# Reading an antibody interface with a DUF493 protein

## The starting design

The starting design is an antibody Fv modelled against the strands and an adjoining loop of a DUF493 domain-containing protein from Acidobacteriota.

Target sequence: MTTCPRPEQTFPQRVPFKIIGRGADMDPAAMAALIQTHLGPQPEADRAHGTAAKGAYTSYTFWVTLPHADAEAPLRAALQGLPGVVMQL

Starting design: VH: QVQLVQSGAEVKKPGASVKVSCKASGYTFTDSVINWVRQAPGQGLEWMGWIWIDYNFTWYAQKVQGRVTMTADTSTSTAYMDLRSLRSDDTAVYYCARDFFIGDRLFMDVWGQGTTVTVSS VL: DIVMTQTPLSLSVTPGQPASISCKSSQSVLSSKGRNYLYWYLQKPGQPPQLLIYEGSNRFSGVPDRFSGSGSGTDFTLKISRVEAEDVGIYYCMQTREPPETFGQGTKVEIK

Predicted structure:
């Protein structure tokens, strides 16, 4: 499989991670813990998360600082494995 | 300020398709959910589904599952509802409705003006 | 699917008198976090619905204080303390706890 060239990017890079799933099954503290495990402590301004709820579904938004391009995929895989997660952006 | 403007009335024959548009203005479209709700003549409101715009995440009511597609074009801030294989009992006014944040929760506060779709042979 | 049952389906009221509308759900609309995913709408003749009450008991911005909502779980009530001419229309309860989102059948409120 041929990968496409990525556009030029600078790091460290602050990006939003948006995680949606069933609110009763998800735990934002578990998400924060995975982020800290993979990326280390986040800046104080980014330790809180955004929340939007539509009935049984909830969207969480975490701002994360990626130290380099290779840091994102393992963290996204770990987040996808958490209970209740349906999709991410 | 916040406004949802829908496309005009449609007359269709059974078996045809209709695509209703819903243009949003006055807020950040990608931060919203757009619901589609219909109302047959003299009848109550019937929820058809929603699209969570930023996620392109849809949920369709089972009565229309397989016949409906809800999409969005973020470059024009426009949501679309495409209903296929039309039947006479699809005759209704079709509304789009935006969810509004109160705290961290979303629920329908702003509705479009409605689009009348008439299906007749 | 959560079925929403409204009573009465029609209500004829003398101006200035109170009105009360019941909405019952077939399953609880109360979340584990203590929120009732229950909403009241008014559809005036020829208009799209407008939000009156959110989460069972909270008045939406701009809604007169003669409208109040109460209840929790499966049993909800909308009250109008003094019905006015502009309150004529069809009132719907709606749940959003679990898709498919569902409306009650509607309660038509008329002036005698």
């Amino acid at each position: 499989m041929t990968t496409c060239p990525r556009p030029e990017q600078t790091f460290p890079q602050r990006v939003p991670f948006k995680i949606i799933g069933r609110g009763a099954d998800m735990d934002p503290a578990a998400m924060a813990a995975l982020i800290q495990t993979h990326l280390g402590p986040q800046p104080e301004a980014d330790r809180a998360h955004g929340t939007a709820a539509k009935g049984a579904y909830t969207s969480y938004t975490f701002w994360v600082t990626l130290p380099h391009a290779d840091a994102e995929a393992p963290l996204r895989a770990a987040l996808q494995g958490l209970p209740g997660v349906v999709m991410q952006l | 300020q916040v406004q949802l403007v829908q496309s005009g009335a449609e007359v269709k024959k059974p078996g045809a398709s209709v695509k209703v548009s819903c243009k949003a203005s006055g807020y950040t479209f990608t931060d919203s959910v757009i619901n589609w709700v219909r109302q047959a003549p003299g009848q109550g409101l019937e929820w058809m589904g929603w699209i969570w715009i930023d996620y392109n995440f849809t949920w369709y009511a089972q009565k229309v599952q397989g016949r409906v597609t809800m999409t969005a074009d973020t470059s024009t801030s426009t949501a679309y509802m495409d209903l296929r294989s039309l039947r006479s009992d699809d005759t209704a006014v079709y509304y789009c409705a935006r969810d509004f944040f109160i705290g961290d929760r979303l629920f329908m506060d702003v509705w479009g003006q409605g689009t009348t779709v008439t299906v007749s042979s | 699917d959560i079925v929403m049952t409204q009573t009465p389906l029609s209500l004829s009221v003398t101006p200035g008198q109170p009105a009360s509308i019941s909405c019952k759900s077939s399953q609880s609309v109360l979340s584990s976090k203590g929120r009732n995913y229950l909403y009241w709408y008014l559809q005036k003749p020829g208009q799209p619905p407008q939000l009156l009450i959110y989460e069972g008991s909270n008045r939406f911005s701009g809604v007169p204080d003669r409208f109040s909502g109460s209840g929790s779980g499966t049993d909800f009530t909308l009250k109008i303390s003094r019905v006015e001419a502009e309150d004529v229309g069809i009132y719907y309860c709606m749940q959003t706890r679990e898709p498919p989102e569902t409306f009650g059948q509607g309660t038509k409120v008329e002036i005698k």

Nothing here is measured in a lab: structures and outcomes alike are computed predictions. H: and L: mark the binder's heavy and light chains, and unprefixed residues belong to the target. Numbering runs sequentially along each chain.

CDR-H2 supplies an aromatic face, with H:Trp52, H:Tyr55 and H:Phe57 gathered around target Ile20, and H:Trp50 and H:Trp59 against Tyr57. CDR-H3 forms backbone hydrogen bonds with Ala53. Salt bridges join H:Asp54 to Lys18, L:Glu98 to Arg22, and both H:Asp99 and L:Glu101 to Lys54. This design is the current lead as the trials begin.

## Trial 1: L:E98R

L:Glu98 in CDR-L3 pairs with target Arg22, and arginine reverses its charge. For this variant, we'd expect far weaker binding than the current lead's. No reliable pose emerges, probably because an attraction becomes a repulsion between positive side chains. Glutamate stays.

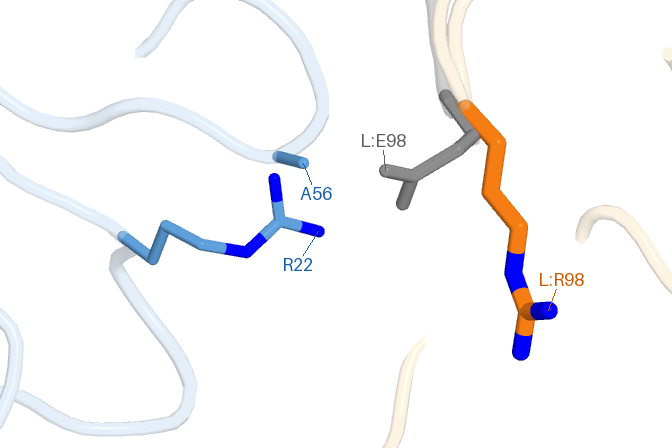
L:E98R is overlaid on the earlier pose near Arg22 and Ala56, with the old side chain gray, the new one orange and target residues blue. Here and below, any dashes link polar atoms that lie close in one sampled model; the text counts only contacts that most of the models share.

## Trial 2: L:R97Q

Neighboring L:Arg97, whose backbone hydrogen-bonds to that of Ala56, becomes glutamine. Predicted affinity improves, and the variant becomes the current lead. The backbone bond persists, and H:Val33 now rests against Lys54. Shedding a positive charge may suit a site already rich in lysine and arginine.

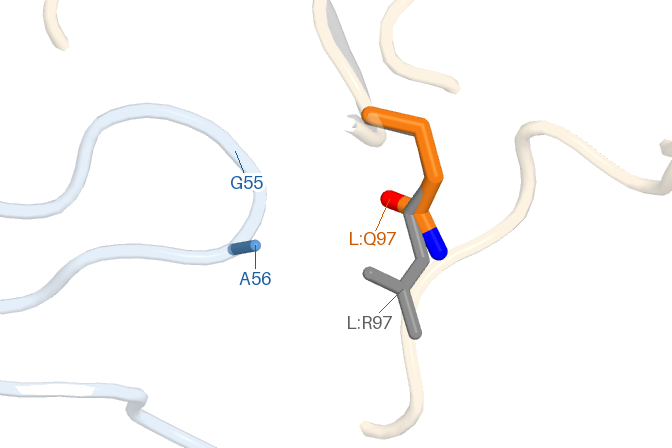
L:R97Q is shown beside target Gly55 and Ala56.

## Trial 3: H:W52M

H:Trp52 in CDR-H2, lying against Ile20, Ala52, Lys54 and Ser59, becomes methionine. After this edit, the binder is predicted to show a large loss in affinity, so tryptophan stays. The variant cannot be placed with confidence. A thin, flexible chain probably cannot span the surface that a broad indole ring covers.

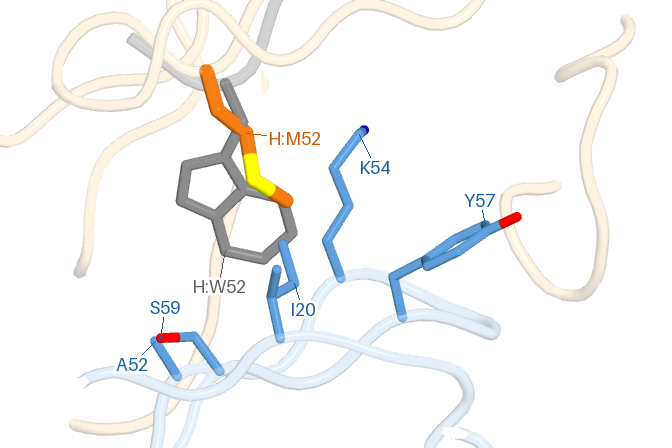
H:W52M is overlaid on the earlier pose among Ile20, Ala52, Lys54, Tyr57 and Ser59.

## Trial 4: H:D104Y

Tyrosine replaces H:Asp104 in CDR-H3, which touches Thr51 and makes a backbone hydrogen bond with Ala53. We'd expect much weaker binding than the current lead's, and the edit is dropped. No dependable pose is available. Although tyrosine has the same backbone atoms, its bulk or lack of charge may disturb the loop that positions them.

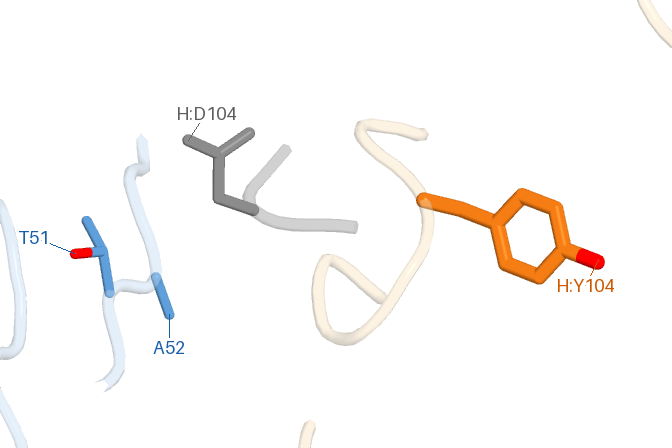
H:D104Y is overlaid on the earlier pose near Thr51 and Ala52.

## Trial 5: H:R105N

H:Arg105 in CDR-H3, which only grazes Ala53, becomes asparagine. Computed affinity rises, and the edit joins L:R97Q in the current lead. Asparagine likewise just brushes Ala53, but H:Asn35 gains a hydrogen bond to Lys54. The benefit may be indirect, with a smaller, neutral residue letting the binder settle around that lysine.

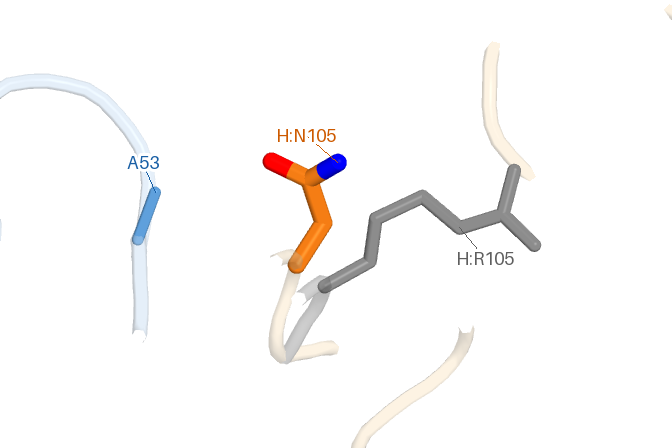
H:R105N is shown beside target Ala53.

## Trial 6: H:D104F

H:Asp104, still touching Thr51 and bonded to Ala53, now becomes phenylalanine. After this edit, predicted affinity falls far below the current lead's, so aspartate remains. The pose is again uncertain. Since phenylalanine lacks tyrosine's hydroxyl, the shared ring or the lost carboxylate is the likelier cause.

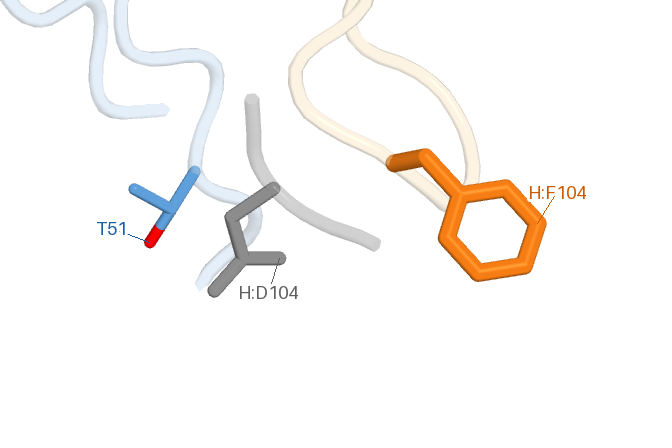
H:D104F is overlaid on the earlier pose near Thr51.

## Trial 7: H:D104Y

Tyrosine again replaces H:Asp104 beside Thr51 and Ala53, this time with H:Asn105 as its neighbor. We'd expect far weaker binding, and the current lead stands. No convincing pose forms, suggesting that the earlier loss does not depend on having arginine next door.

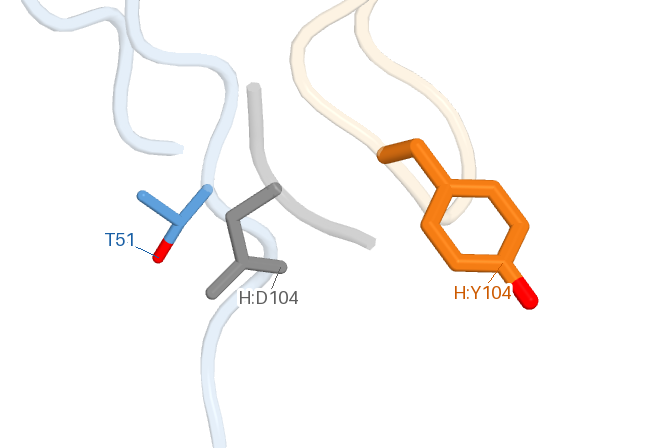
H:D104Y is overlaid on the earlier pose beside Thr51.

## Trial 8: H:F100K

H:Phe100 in CDR-H3, which has no consistent contact with the target, becomes lysine. Predicted affinity is roughly maintained, and the edit is not carried forward. Lysine makes no lasting contact either, which probably explains why so large a chemical change matters so little.

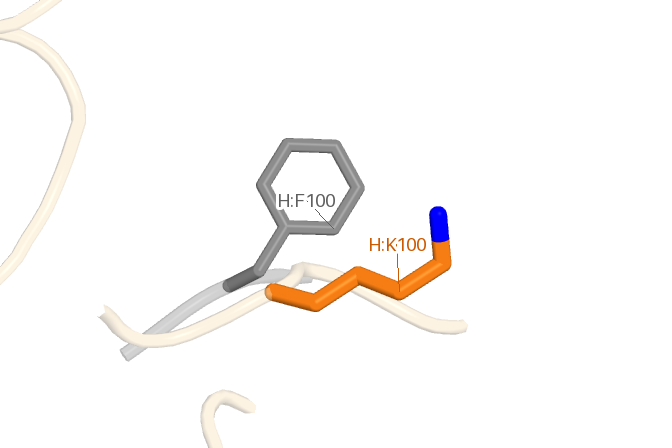
H:F100K is shown with no target residue close enough to draw.

## Trial 9: H:W52F and H:L106S

H:Trp52, now against Ile20, Lys54 and Ser59, becomes phenylalanine. Serine replaces H:Leu106 in CDR-H3, which touches Ala53 and Lys54 and bonds to the Ala53 backbone. After these edits, the binder is predicted to lose much of its affinity, and neither is kept. Its placement is unreliable. Both edits remove nonpolar surface near Lys54, a plausible cause, but their effects cannot be separated.

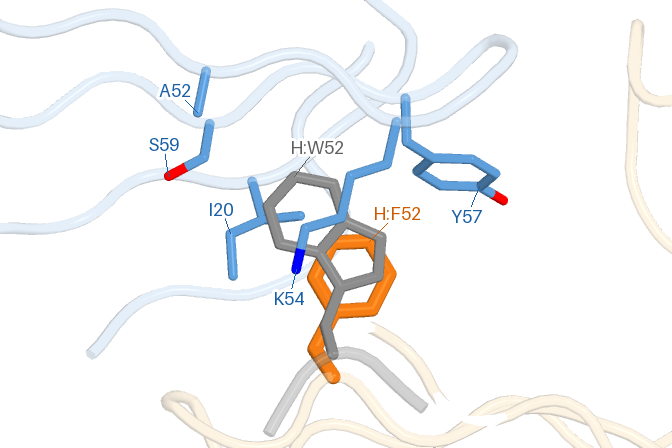
H:W52F is shown among target Ile20, Ala52, Lys54, Tyr57 and Ser59.

## Trial 10: H:D54M and H:N105L

Methionine replaces H:Asp54 in CDR-H2, which pairs with Lys18 and touches Leu89. Leucine replaces H:Asn105, at the fringe of Ala53. For this pair, we'd expect much weaker binding, so both are dropped. There is no trustworthy pose to inspect. Losing the salt bridge is a reasonable explanation, though the leucine may also contribute.

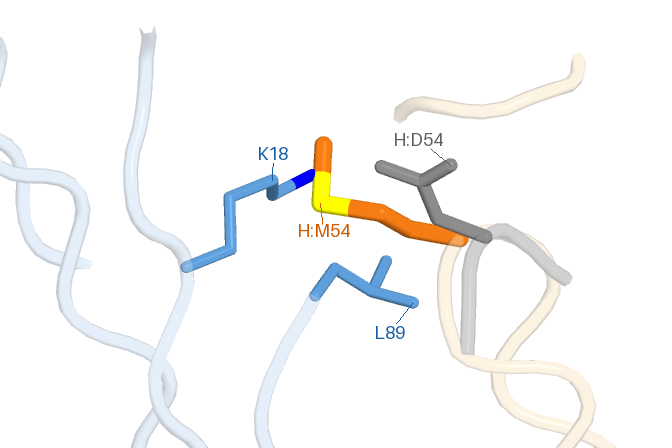
H:D54M is overlaid on the earlier pose near Lys18 and Leu89.

## Trial 11: H:W52F and H:D99E

Phenylalanine again replaces H:Trp52 against Ile20, Lys54 and Ser59, while H:Asp99, the CDR-H3 salt-bridge partner of Lys54, lengthens to glutamate. Modelled affinity worsens sharply, leaving the current lead in place. The binding geometry is unresolved. The smaller ring is suspect because Trial 9 shares it, but a longer acid could also fit poorly around Lys54.

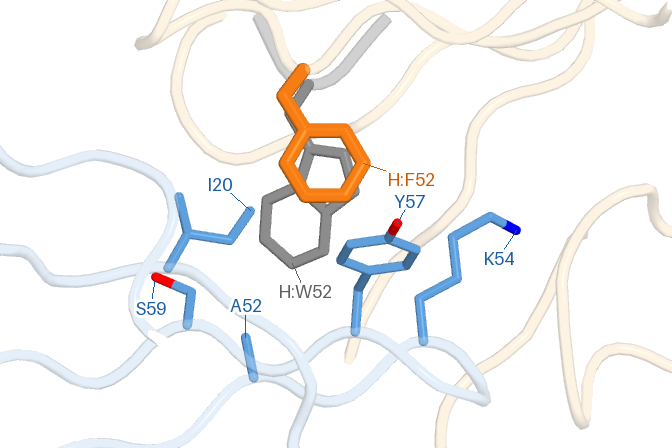
H:W52F is overlaid on the earlier pose among Ile20, Ala52, Lys54, Tyr57 and Ser59.

## Trial 12: H:F100K and H:F101L

In CDR-H3, lysine replaces the largely unengaged H:Phe100, and leucine replaces H:Phe101, which leans on Ala52. After these edits, the binder shows a predicted gain in affinity, and both enter the current lead. H:Leu101 keeps the Ala52 contact, while H:Lys100 finds no stable partner. Since H:F100K alone changes little, the gain probably involves leucine, alone or together with lysine. The contacts themselves do not explain it.

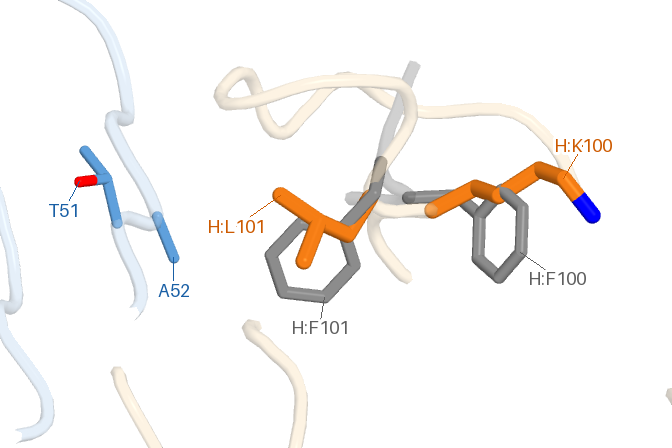
H:F101L and H:F100K are shown with target Thr51 and Ala52.

## Trial 13: H:W52D and H:Y55F

Aspartate replaces H:Trp52, which here covers Ile20, Ala52, Lys54, Tyr57 and Ser59. Phenylalanine replaces H:Tyr55, which lies against Lys18, Ile19, Ile20, Ser59, Met87 and Leu89 and hydrogen-bonds to Ser59 and the Ile19 backbone. We'd expect far weaker binding than the current lead's, and neither edit is retained. No credible pose results. A small acid probably suits the Ile20 surface poorly, and phenylalanine lacks the hydrogen-bonding hydroxyl, so either could contribute.

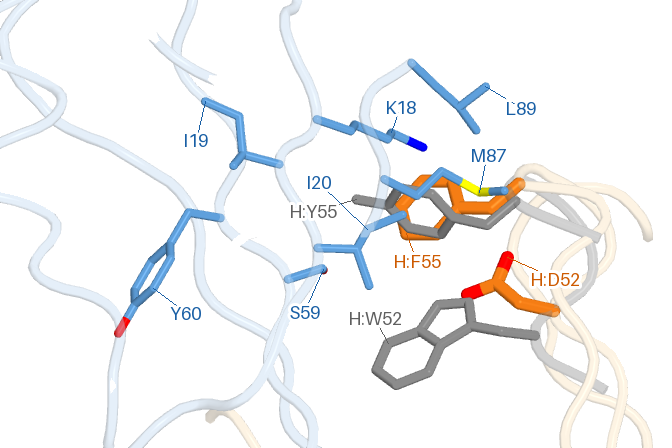
H:Y55F and H:W52D are shown with target residues including Ile19, Ile20, Ser59 and Met87.

## Trial 14: H:G103M

H:Gly103 in CDR-H3, in glancing contact with Thr51, becomes methionine. Predicted affinity drops steeply, so glycine stays. The model cannot seat the variant reliably. The loop may need glycine's backbone freedom, or there may be no room for a long side chain.

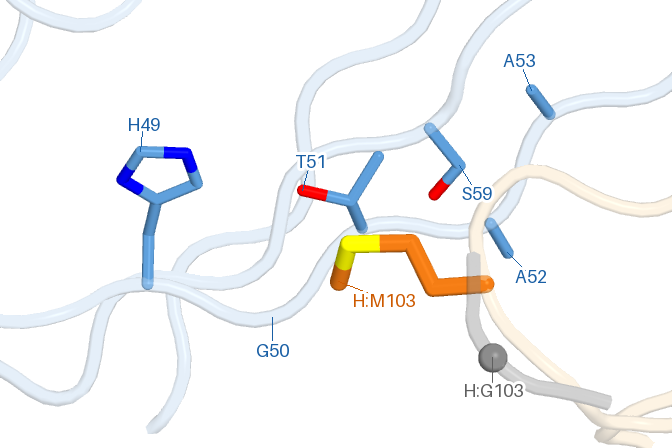
H:G103M is overlaid on the earlier pose near His49 through Ala53 and Ser59.

## Trial 15: H:Y55I

Isoleucine replaces H:Tyr55, the CDR-H2 ring that reaches from Lys18 to Leu89 and bonds to Ile19 and Ser59. After this edit, a large loss in affinity is predicted, and tyrosine remains. Isoleucine touches Ile20, Met87, Gln88 and Leu89, but the hydrogen bonds vanish. Elsewhere, H:Asp54 gains packing with Lys18, and L:Pro99 with Tyr57. These additions apparently cannot replace the ring and its hydroxyl.

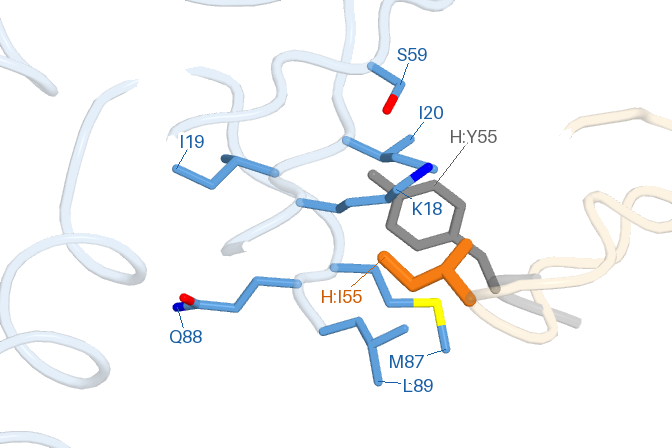
H:Y55I is shown with target Lys18, Ile19, Ile20, Ser59, Met87, Gln88 and Leu89.

## The resulting design

The highest-ranked variant carries L:R97Q, H:R105N, H:F100K and H:F101L. It has a confidently modelled interface and is predicted to bind far better than the start.

Final design: VH: QVQLVQSGAEVKKPGASVKVSCKASGYTFTDSVINWVRQAPGQGLEWMGWIWIDYNFTWYAQKVQGRVTMTADTSTSTAYMDLRSLRSDDTAVYYCARDKLIGDNLFMDVWGQGTTVTVSS VL: DIVMTQTPLSLSVTPGQPASISCKSSQSVLSSKGRNYLYWYLQKPGQPPQLLIYEGSNRFSGVPDRFSGSGSGTDFTLKISRVEAEDVGIYYCMQTQEPPETFGQGTKVEIK

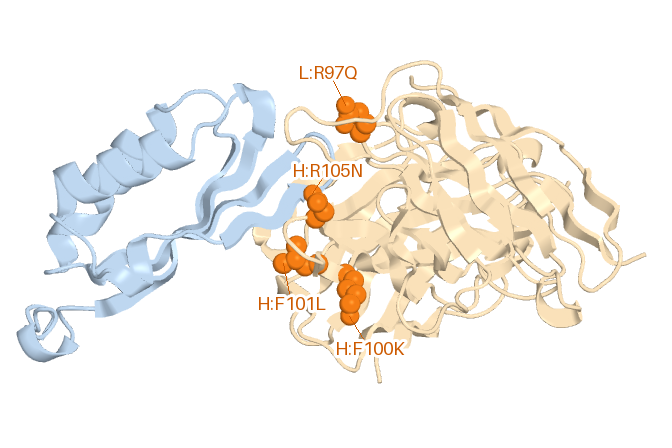
The whole final complex shows the target in pale blue, the binder in pale orange and side chains that differ from the start as orange spheres.

## What this target wants from a binder

The predictions favor an aromatic CDR-H2 face over Ile20 and Tyr57, especially the broad ring of H:Trp52 and the hydrogen-bonding ring of H:Tyr55. H:Trp50, H:Phe57 and H:Trp59 complete this face but are untested.

They also favor acids opposite the target's positive charges: L:Glu98 at Arg22, H:Asp54 at Lys18, and H:Asp99 and L:Glu101 at Lys54. Of these, only L:Glu98 is tested alone.

Along Thr51 to Ala53, the favored CDR-H3 keeps H:Gly103 and H:Asp104 compact, sets H:Leu101 against Ala52, and preserves the backbone bonds from H:Asp104 and H:Leu106. Neutral amides at L:Gln97 and H:Asn105 are preferred to arginine. The changes to avoid, by these predictions, are shrinking the central aromatics, adding bulk at H:Gly103 or H:Asp104, and facing Arg22 with a positive charge.